The target was dUTP diphosphatase from the Parcubacteria group.

Target sequence: MSNVRVKIKKLRPDVKLPAYALPGDAGMDIFSNEEDVTIQPGQRHIFAVGWALEYEPGYATLIWDKSGLAGKHGLKVMGGLFEYTYRGEYMICLLNTSDQPYEIKNGEKIAQMIIQPINTAELEEVEELSESVRGAGRYGHTGK

Starting minibinder sequence: SLEERKRRTAKELFNLFLDDLGKFRSMFPSDEDVTEEEQRTFAKRRFRQFSYEGEELSKGELLELVKALKEELKDDPLGQKILDILEQFIKESN

The predicted pose of the binder on its target:
């Protein structure tokens, strides 16, 4: 399996680019490139990261939570799908789902991203779907 | 030439603004959910981007770029509000 080539362009000076923290990490860390901000309970904040990407068709960018931010502090990534045709600034939306304010400092990790192979579906509308392996097992539709 | 670079830069910033705005608005259920503060933050970020990538463009040339964007987005009330704010940032800059 080969790596996908990803071009990255800084859209303003002094931005920290995404990076893998450790060998084997699934995602690249994304950093805040803006002044410190406090996200109030129930508030969303959209981070503009200061860079844009280009890569081949057949991939998409998926934005995922950092487990510490999400699990311990309740900061959830909202949205997070970017198509290969998007050449604009990446934007990371975090929702504070907790009852406490949370401060994100300049340079902190705010999310991670994966460059994901994708398939385009061709939908076929049908009247019926076949019985599934799960449904045919124990007490599915036909077991009783 | 300098003029060719300026035209290429202006076209790149024009397209970048449209891409950025499209992505930005997609993060909301509707345009009415975008607060004035969110509009201002978005516009300020575009101004910083324009200042960086459009360093060689004069203030007047940046204002012409905004005028072109306003025409492109003439039927887009959110786009107009954001562009009004961006225009103000450019006018107030050095």
């Amino acid at each position: 399996m080969s790596n996908v080539r990803v071009k990255i362009k800084k859209l303003r000076p002094d931005v920290k680019l995404p990076a893998y923290a450790l060998p084997g990490d699934a995602g690249m860390d994304i950093f805040s490139n803006e002044e410190d901000v406090t996200i109030q309970p129930g508030q969303r904040h959209i981070f503009a990261v200061g860079w844009a990407l280009e890569y081949e068709p057949g991939y998409a960018t998926l934005i995922w939570d950092k487990s510490g931010l999400a699990g311990k502090h309740g900061l959830k990534v909202m949205g997070g799908l970017f198509e290969y045709t998007y050449r604009g600034e990446y934007m990371i939306c975090l929702l504070n789902t907790s009852d406490q304010p949370y401060e994100i400092k300049n340079g902190e990790k705010i999310a991670q991203m994966i460059i994901q192979p994708i398939n385009t579906a061709e939908l076929e509308e049908v009247e019926e779907l076949s019985e599934s392996v799960r449904g045919a097992g124990r007490y599915g539709h036909t077991g009783k | 030439s300098l003029e060719e670079r300026k035209r290429r830069t202006a076209k790149e910033l024009f397209n970048l603004f449209l891409d950025d705005l499209g992505k930005f608005r997609s993060m909301f259920p509707s345009d009415e959910d975008v607060t004035e503060e969110e509009q201002r933050t978005f516009a300020k970020r575009r101004f910083r981007q324009f200042s960086y990538e459009g360093e060689e463009l004069s203030k007047g040339e940046l204002l012409e770029l905004v005028k072109a964007l306003k025409e492109e987005l003439k039927d887009d009330p959110l786009g107009q509000k954001i562009l009004d704010i961006l225009e103000q940032f450019i006018k107030e800059s050095n």

All structures and effects here were computed rather than measured, by comparing the predicted interfaces of the variants.

Round 1 gave the binder D19→R/F24→W/Y52→R/E53→V, a combination predicted to impair binding. In the binder's first helix, D19 had grazed the target's Y86–G88 loop, while F24 rested on target I46 and M91. In its second helix, Y52 had lain against target L11, R12 and P13, and E53 had formed a salt bridge with target K9. The variant could not be placed reliably on the target, and with four simultaneous mutations, none could be singled out as the cause.

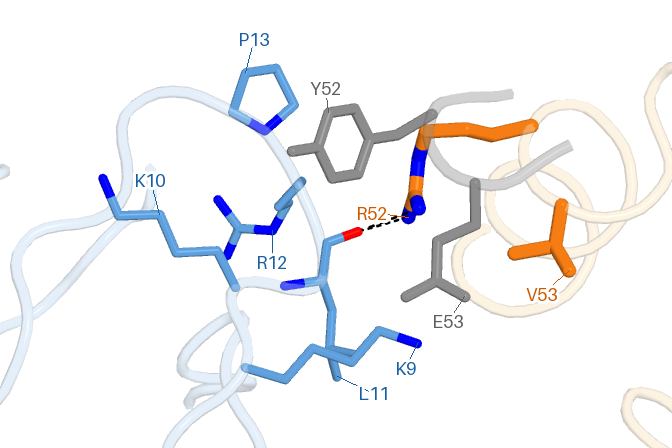
Binder mutations Y52→R/E53→V beside target K9 through P13, with old side chains in gray, new ones in orange and target residues in blue. Here and below, any dashes link polar atoms that lie close in one sampled model; the description keeps to bonds found in a majority of the models.

Round 2 tried M27→I/R45→V/Q49→M/Y52→F on the starting design, and expected affinity fell sharply. Binder M27 had touched target I46 and M91, binder R45 had paired with target E34, and binder Q49 had hydrogen-bonded to target E89. Valine and methionine cannot replace those polar links, which may have contributed, but the prediction gave no dependable pose in which to check.

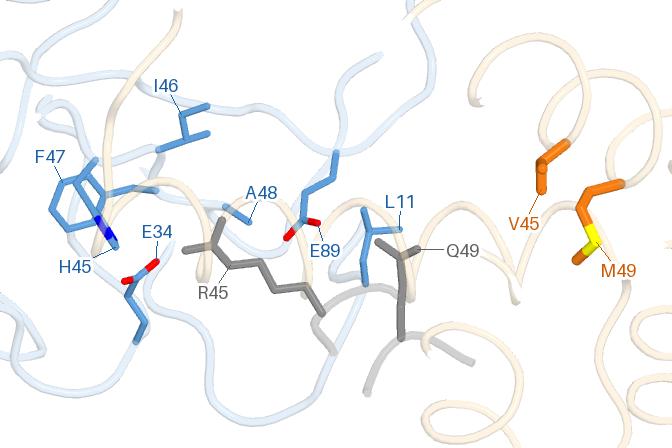
R45→V/Q49→M overlaid on the earlier design's pose, near target L11, E34, I46, A48 and E89.

In round 3, the single mutation F28→E was predicted to impair binding severely. F28, in the loop after the binder's first helix, had leaned on target I46. No convincing arrangement emerged for the glutamate variant. A likely reason is that a charged group, which prefers water, made a poor substitute for a ring covering a hydrophobic side chain.

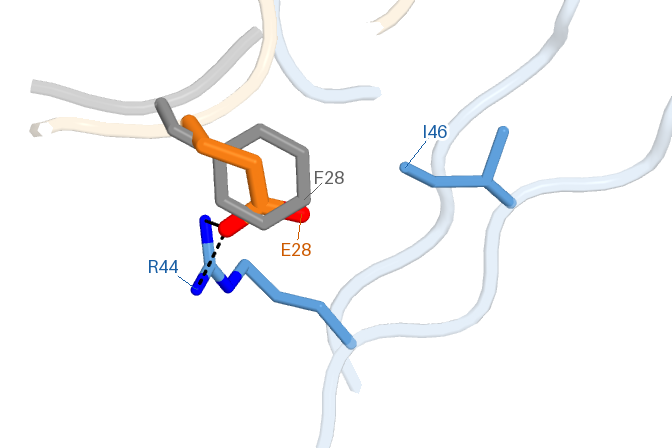
F28→E in the binder's loop, with target R44 and I46.

Round 4 made M27→F in the first helix and was predicted to improve binding. Like methionine, phenylalanine formed a backbone hydrogen bond to target R44 and sat against target I46 and M91, but it also reached target G79 and C93. Nearby, binder K23 picked up contact with target M91. The broad ring probably covered this largely nonpolar patch more fully. This variant became the best design so far, and F27 was carried forward.

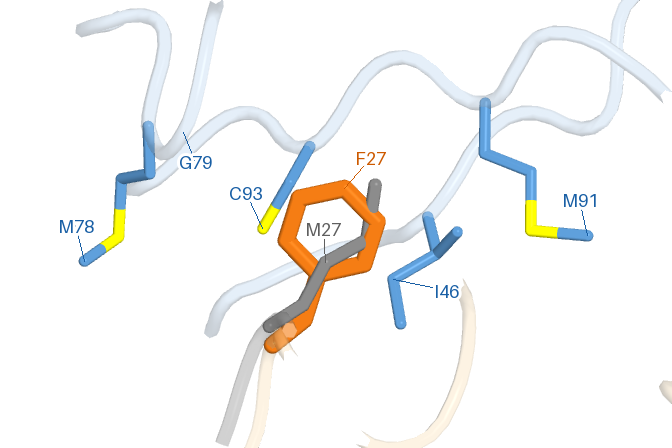
M27→F among target I46, M78, G79, M91 and C93.

E12→D, in round 5, left expected affinity about the same. The binder's E12, in the first helix, had only brushed target K9, and the shorter aspartate made no lasting contact. With the charge preserved and just a marginal contact at stake, there was apparently little to lose. E12 stayed.

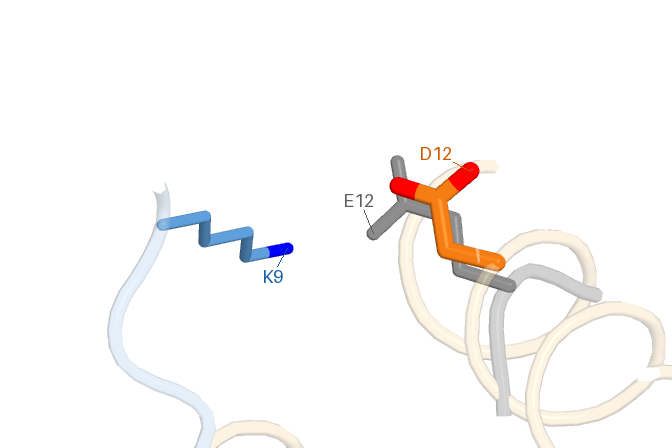
E12→D shown with target K9.

Round 6 tested Y52→K in the second helix, with no appreciable change in predicted binding. The tyrosine had lain along target L11, R12 and P13, whereas lysine merely skimmed target K10, L11 and R12. Elsewhere, binder L16 shifted from target G88 to R87, binder Q49 lost its contact with target L11, and binder K23 gained a hydrogen bond to the backbone of target L81. These gains and losses may have balanced out. The best design so far kept Y52.

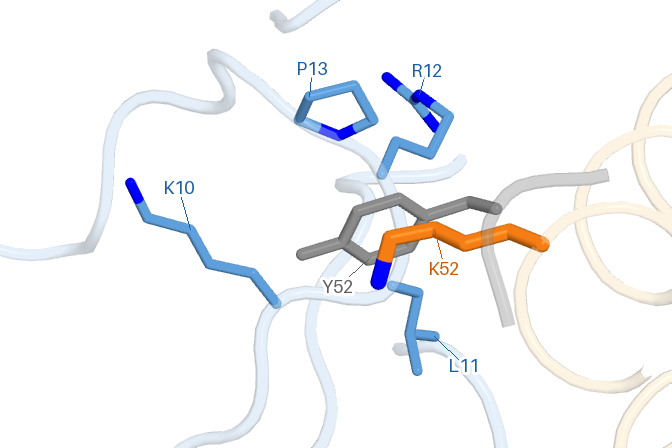
Y52→K alongside target K10, L11, R12 and P13.

Round 7 combined R45→Q/F47→H/Q49→M/E72→K and was expected to reduce affinity greatly. Binder R45 had bridged to target E34 and touched A48, while binder Q49 had met target L11. Neither F47 in the binder's second helix nor E72 in its third had made steady contact with the target, so any effect from them may have been indirect, perhaps through the binder's fold. Without a reliable pose, the four contributions could not be separated.

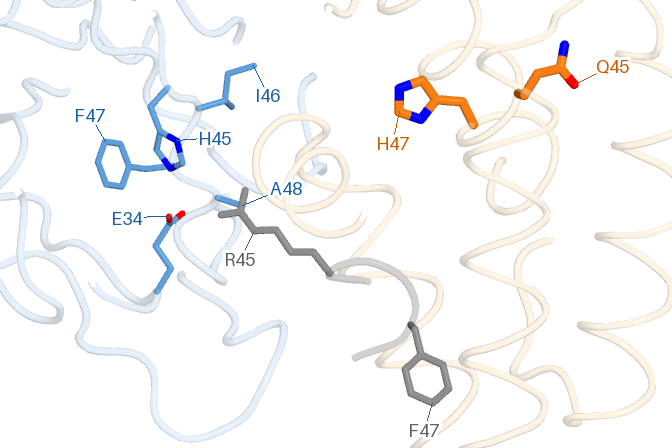
Binder R45→Q/F47→H superimposed on the earlier design's pose, with target E34, H45, I46 and A48.

With R46→V in round 8, predicted binding was strongly impaired. From the second helix, binder R46 had formed a salt bridge with target E89, and the valine variant had no well-defined position on the target. Binder D20 also lay close to that glutamate, so the arginine may have both attracted E89 and eased the repulsion between two acids. A short, neutral valine could do neither.

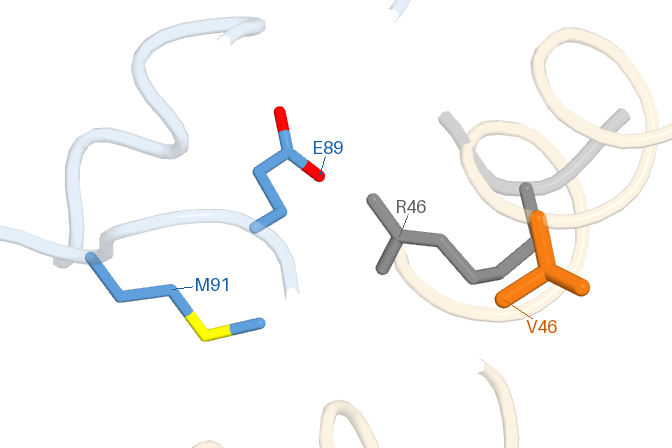
R46→V near target E89 and M91.

Round 9 introduced F42→Q, also in the second helix, and was expected to reduce affinity substantially. F42 had made only glancing contact with target M91, yet the variant could not be docked with any certainty. That contact does not explain so large a loss. Possibly the ring helped support the binder's own structure.

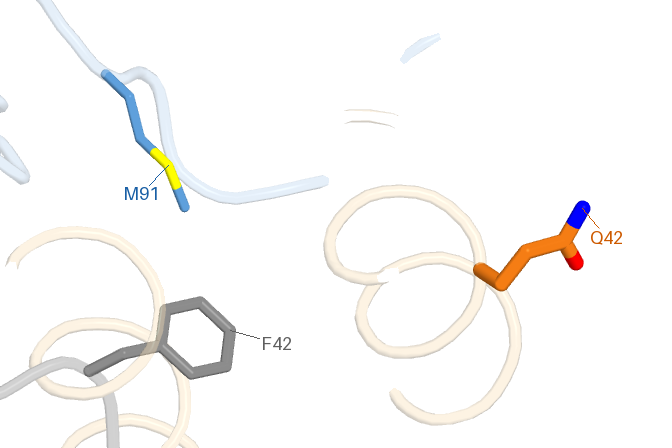
F42→Q mapped onto the earlier design's pose, beside target M91.

The mutation in round 10 was K23→F, predicted to impair binding by a wide margin. Binder K23, in the first helix, had nestled against target F82, Y86 and M91. Such neighbors might seem to suit phenylalanine, but no trustworthy pose was found for it. Lysine offers a slim, flexible hydrocarbon stem with a polar tip, and a rigid ring may have been unable to fit the same space.

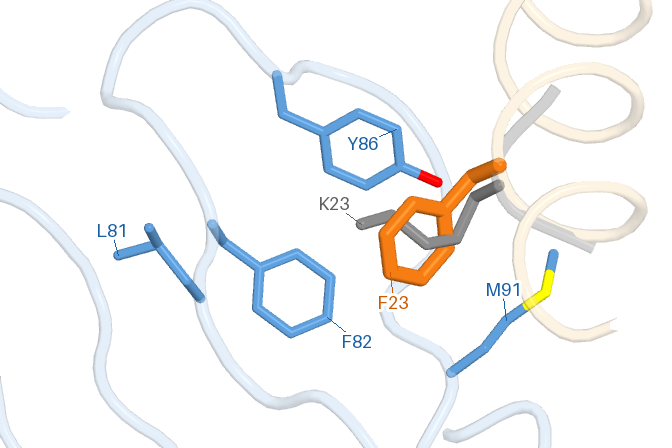
K23→F with target L81, F82, Y86 and M91.

Round 11 applied L16→N/K23→M/F27→V/Y52→K, and expected affinity dropped steeply. Binder L16 had contacted target L11 and G88, while binder K23 and F27 both touched target M91 and its neighbors. The new contacts were uncertain because the variant had no settled pose. Since Y52→K alone had been tolerated, the three first-helix mutations were the likelier cause. Together they made one nonpolar side chain polar, removed a charge and gave up the ring gained in round 4.

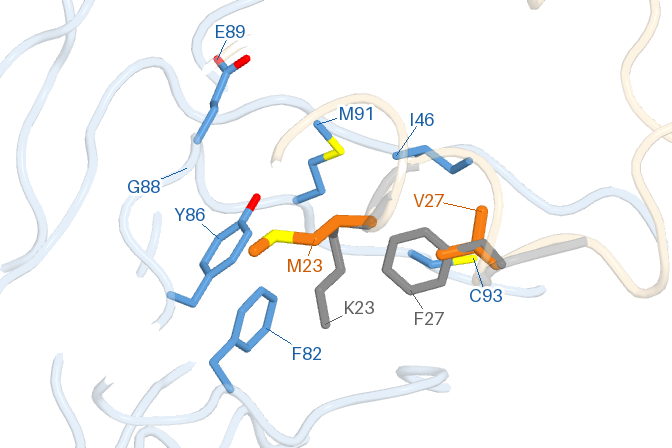
K23→M/F27→V overlaid on the earlier design's pose, near target I46, F82, Y86, M91 and C93.

Round 12 tried E53→V on its own, and it was expected to enhance affinity greatly. This second-helix position lost its salt bridge with target K9 and instead settled against target L11, while the neighboring binder Y52 added a contact with target K10. Salt bridges open to water often contribute little, so covering a leucine may have been the better trade. The same mutation had been part of round 1, where its companions or the different background presumably masked any benefit. V53 joined F27 in the best design so far.

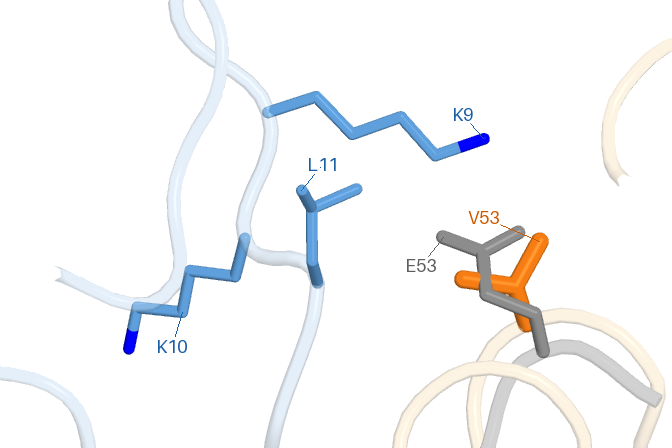
E53→V next to target K9, K10 and L11.

In round 13, Q49→V was predicted to leave binding essentially unchanged. The glutamine, in the second helix, had touched target L11 and hydrogen-bonded to target E89. Valine kept the L11 contact and exchanged the hydrogen bond for contact with target R12, which suggested that this bond was replaceable. Q49 was retained.

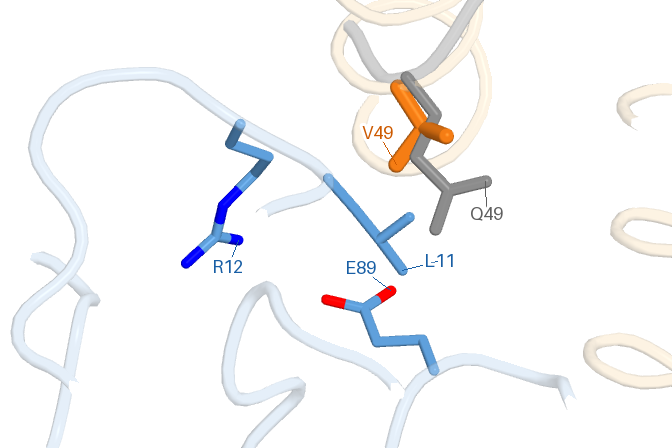
Q49→V with target L11, R12 and E89.

Round 14 brought D19→Y/F24→I/R45→S/R46→N, which was predicted to impair binding heavily. Binder D19 had rested on target Y86, and the tyrosine extended that contact to R87 and G88. Binder I24 kept target M91 but lost I46, while binder F28 gained contact with target R44. In the second helix, S45 hydrogen-bonded to target E89 in place of the arginine's contacts with E34 and A48, and binder N46 held on to nothing consistently. Both arginine salt bridges were therefore gone. Round 8 made the loss of R46 a plausible cause, though this round did not isolate it.

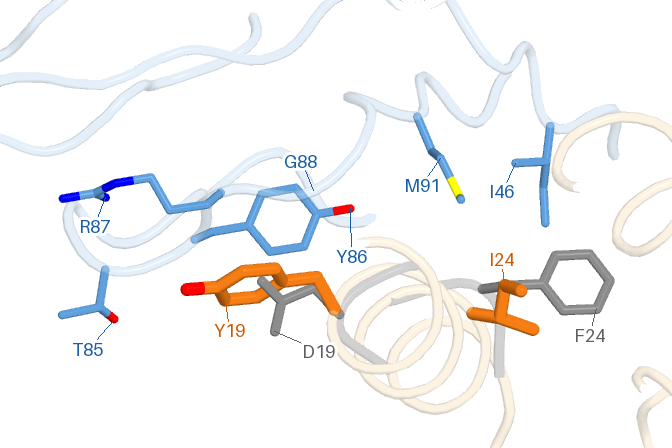
D19→Y/F24→I beside target I46, M91 and the T85–G88 stretch.

D19→E followed in round 15, and expected affinity hardly moved. Where the aspartate had sat against target Y86, the longer glutamate only grazed Y86, R87 and G88. Binder R45 meanwhile gained a hydrogen bond to the backbone of target I46. Either acid seemed acceptable beside this loop, and D19 remained.

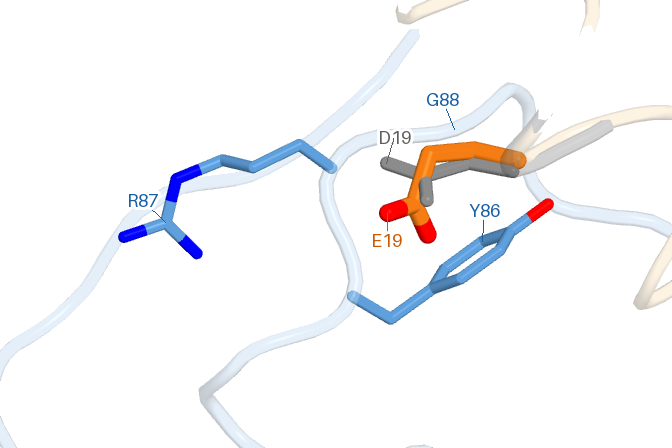
D19→E by target Y86, R87 and G88.

Round 16 made F24→Q in the first helix, which was predicted neither to improve nor to impair binding noticeably. The ring's packing against target I46 and M91 dwindled to a light touch, and binder R45 again hydrogen-bonded to the backbone of target I46. Binder F27 covered the same two hydrophobic residues, which may have made F24 partly redundant. The mutation was not carried forward.

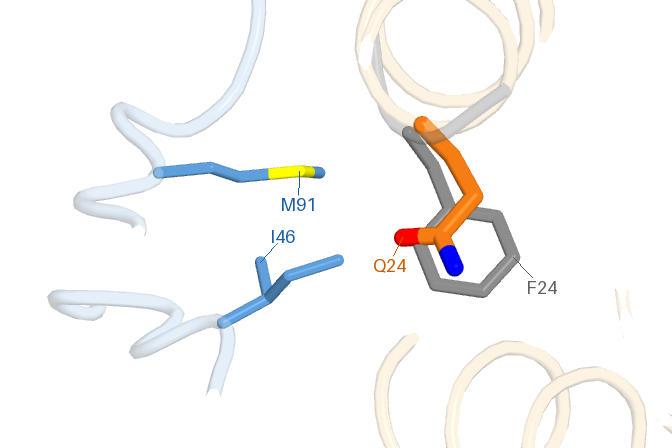
F24→Q facing target I46 and M91.

For F27→D in round 17, the prediction was a large reduction in affinity. The backbone hydrogen bond to target R44 survived, but the contacts with target I46, M91 and C93 vanished. A hydrogen bond from binder R45 to the backbone of target I46 evidently did not compensate. Together with round 4, this suggested that position 27 contributed mainly through nonpolar bulk, which a small, charged aspartate could not supply.

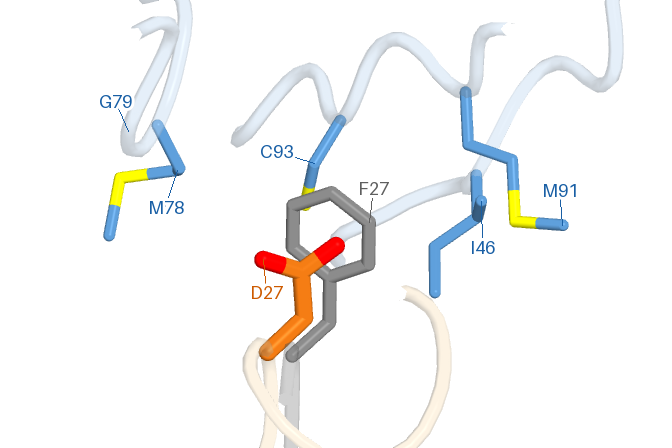
F27→D among target I46, M78, G79, M91 and C93.

Round 18 combined L16→M/R45→Q/S51→K/G60→D and was expected to enhance affinity. Binder M16 kept the leucine's contact with target L11 but not G88. Binder Q45 gave up the salt bridge and only brushed target E34 and A48. Positions 51 and 60, in the binder's second and third helices, had no stable target contact before or after. Elsewhere, binder D19 and K23 gained hydrogen bonds to the backbones of target R87 and L81, respectively. A small adjustment of the first helix may have helped, but the mutated residues' own contacts did not explain the gain, and none could take the credit alone. All four were kept.

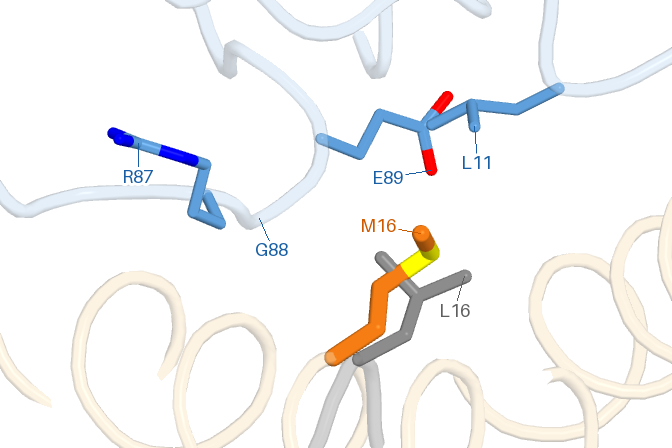
L16→M near target L11, R87, G88 and E89.

The best design overall carried L16→M/M27→F/R45→Q/S51→K/E53→V/G60→D. It was predicted to bind far better than the starting design, with a confidently modelled interface.

Final sequence: SLEERKRRTAKELFNMFLDDLGKFRSFFPSDEDVTEEEQRTFAKQRFRQFKYVGEELSKDELLELVKALKEELKDDPLGQKILDILEQFIKESN

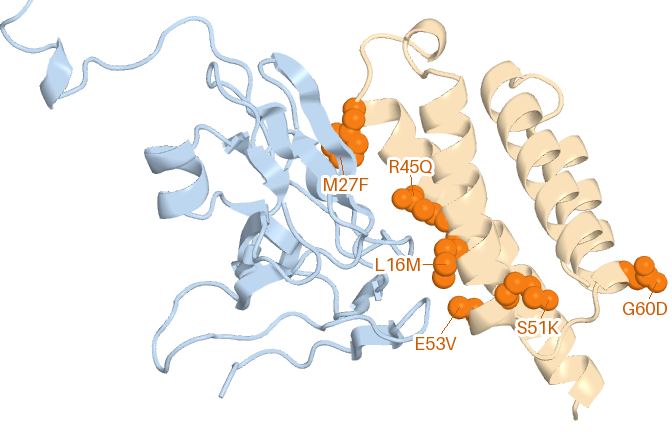
The whole final complex, with the target in pale blue, the binder in pale orange and side chains that differ from the start as orange spheres.

Against this target, the predictions favored covering two hydrophobic areas. The first, around target I46, M91 and C93, was best served by phenylalanine at binder position 27, with another at 28 resting on I46. An acidic side chain at either position was strongly disfavored. At the second, around target L11, a small nonpolar valine at binder position 53 was much preferred to a salt-bridging glutamate, with binder residues 16, 49 and 52 sharing the same leucine.

The predictions also favored keeping arginine at binder position 46, opposite target E89, and a flexible lysine at 23, against target F82, Y86 and M91. Valine at 46 and phenylalanine at 23 were substitutions to avoid, as was glutamine in place of binder F42, despite that ring's slight contact with the target.

Other binder positions allowed more freedom. Taken singly, aspartate at 12, glutamate at 19, glutamine at 24, valine at 49 and lysine at 52 changed predicted binding little, and the best design did without the salt bridge from position 45. Most variants that changed several contacting residues at once fared poorly, so the predictions favored varying these tolerant positions while leaving K23, F27, F28, F42, R46 and V53 in place.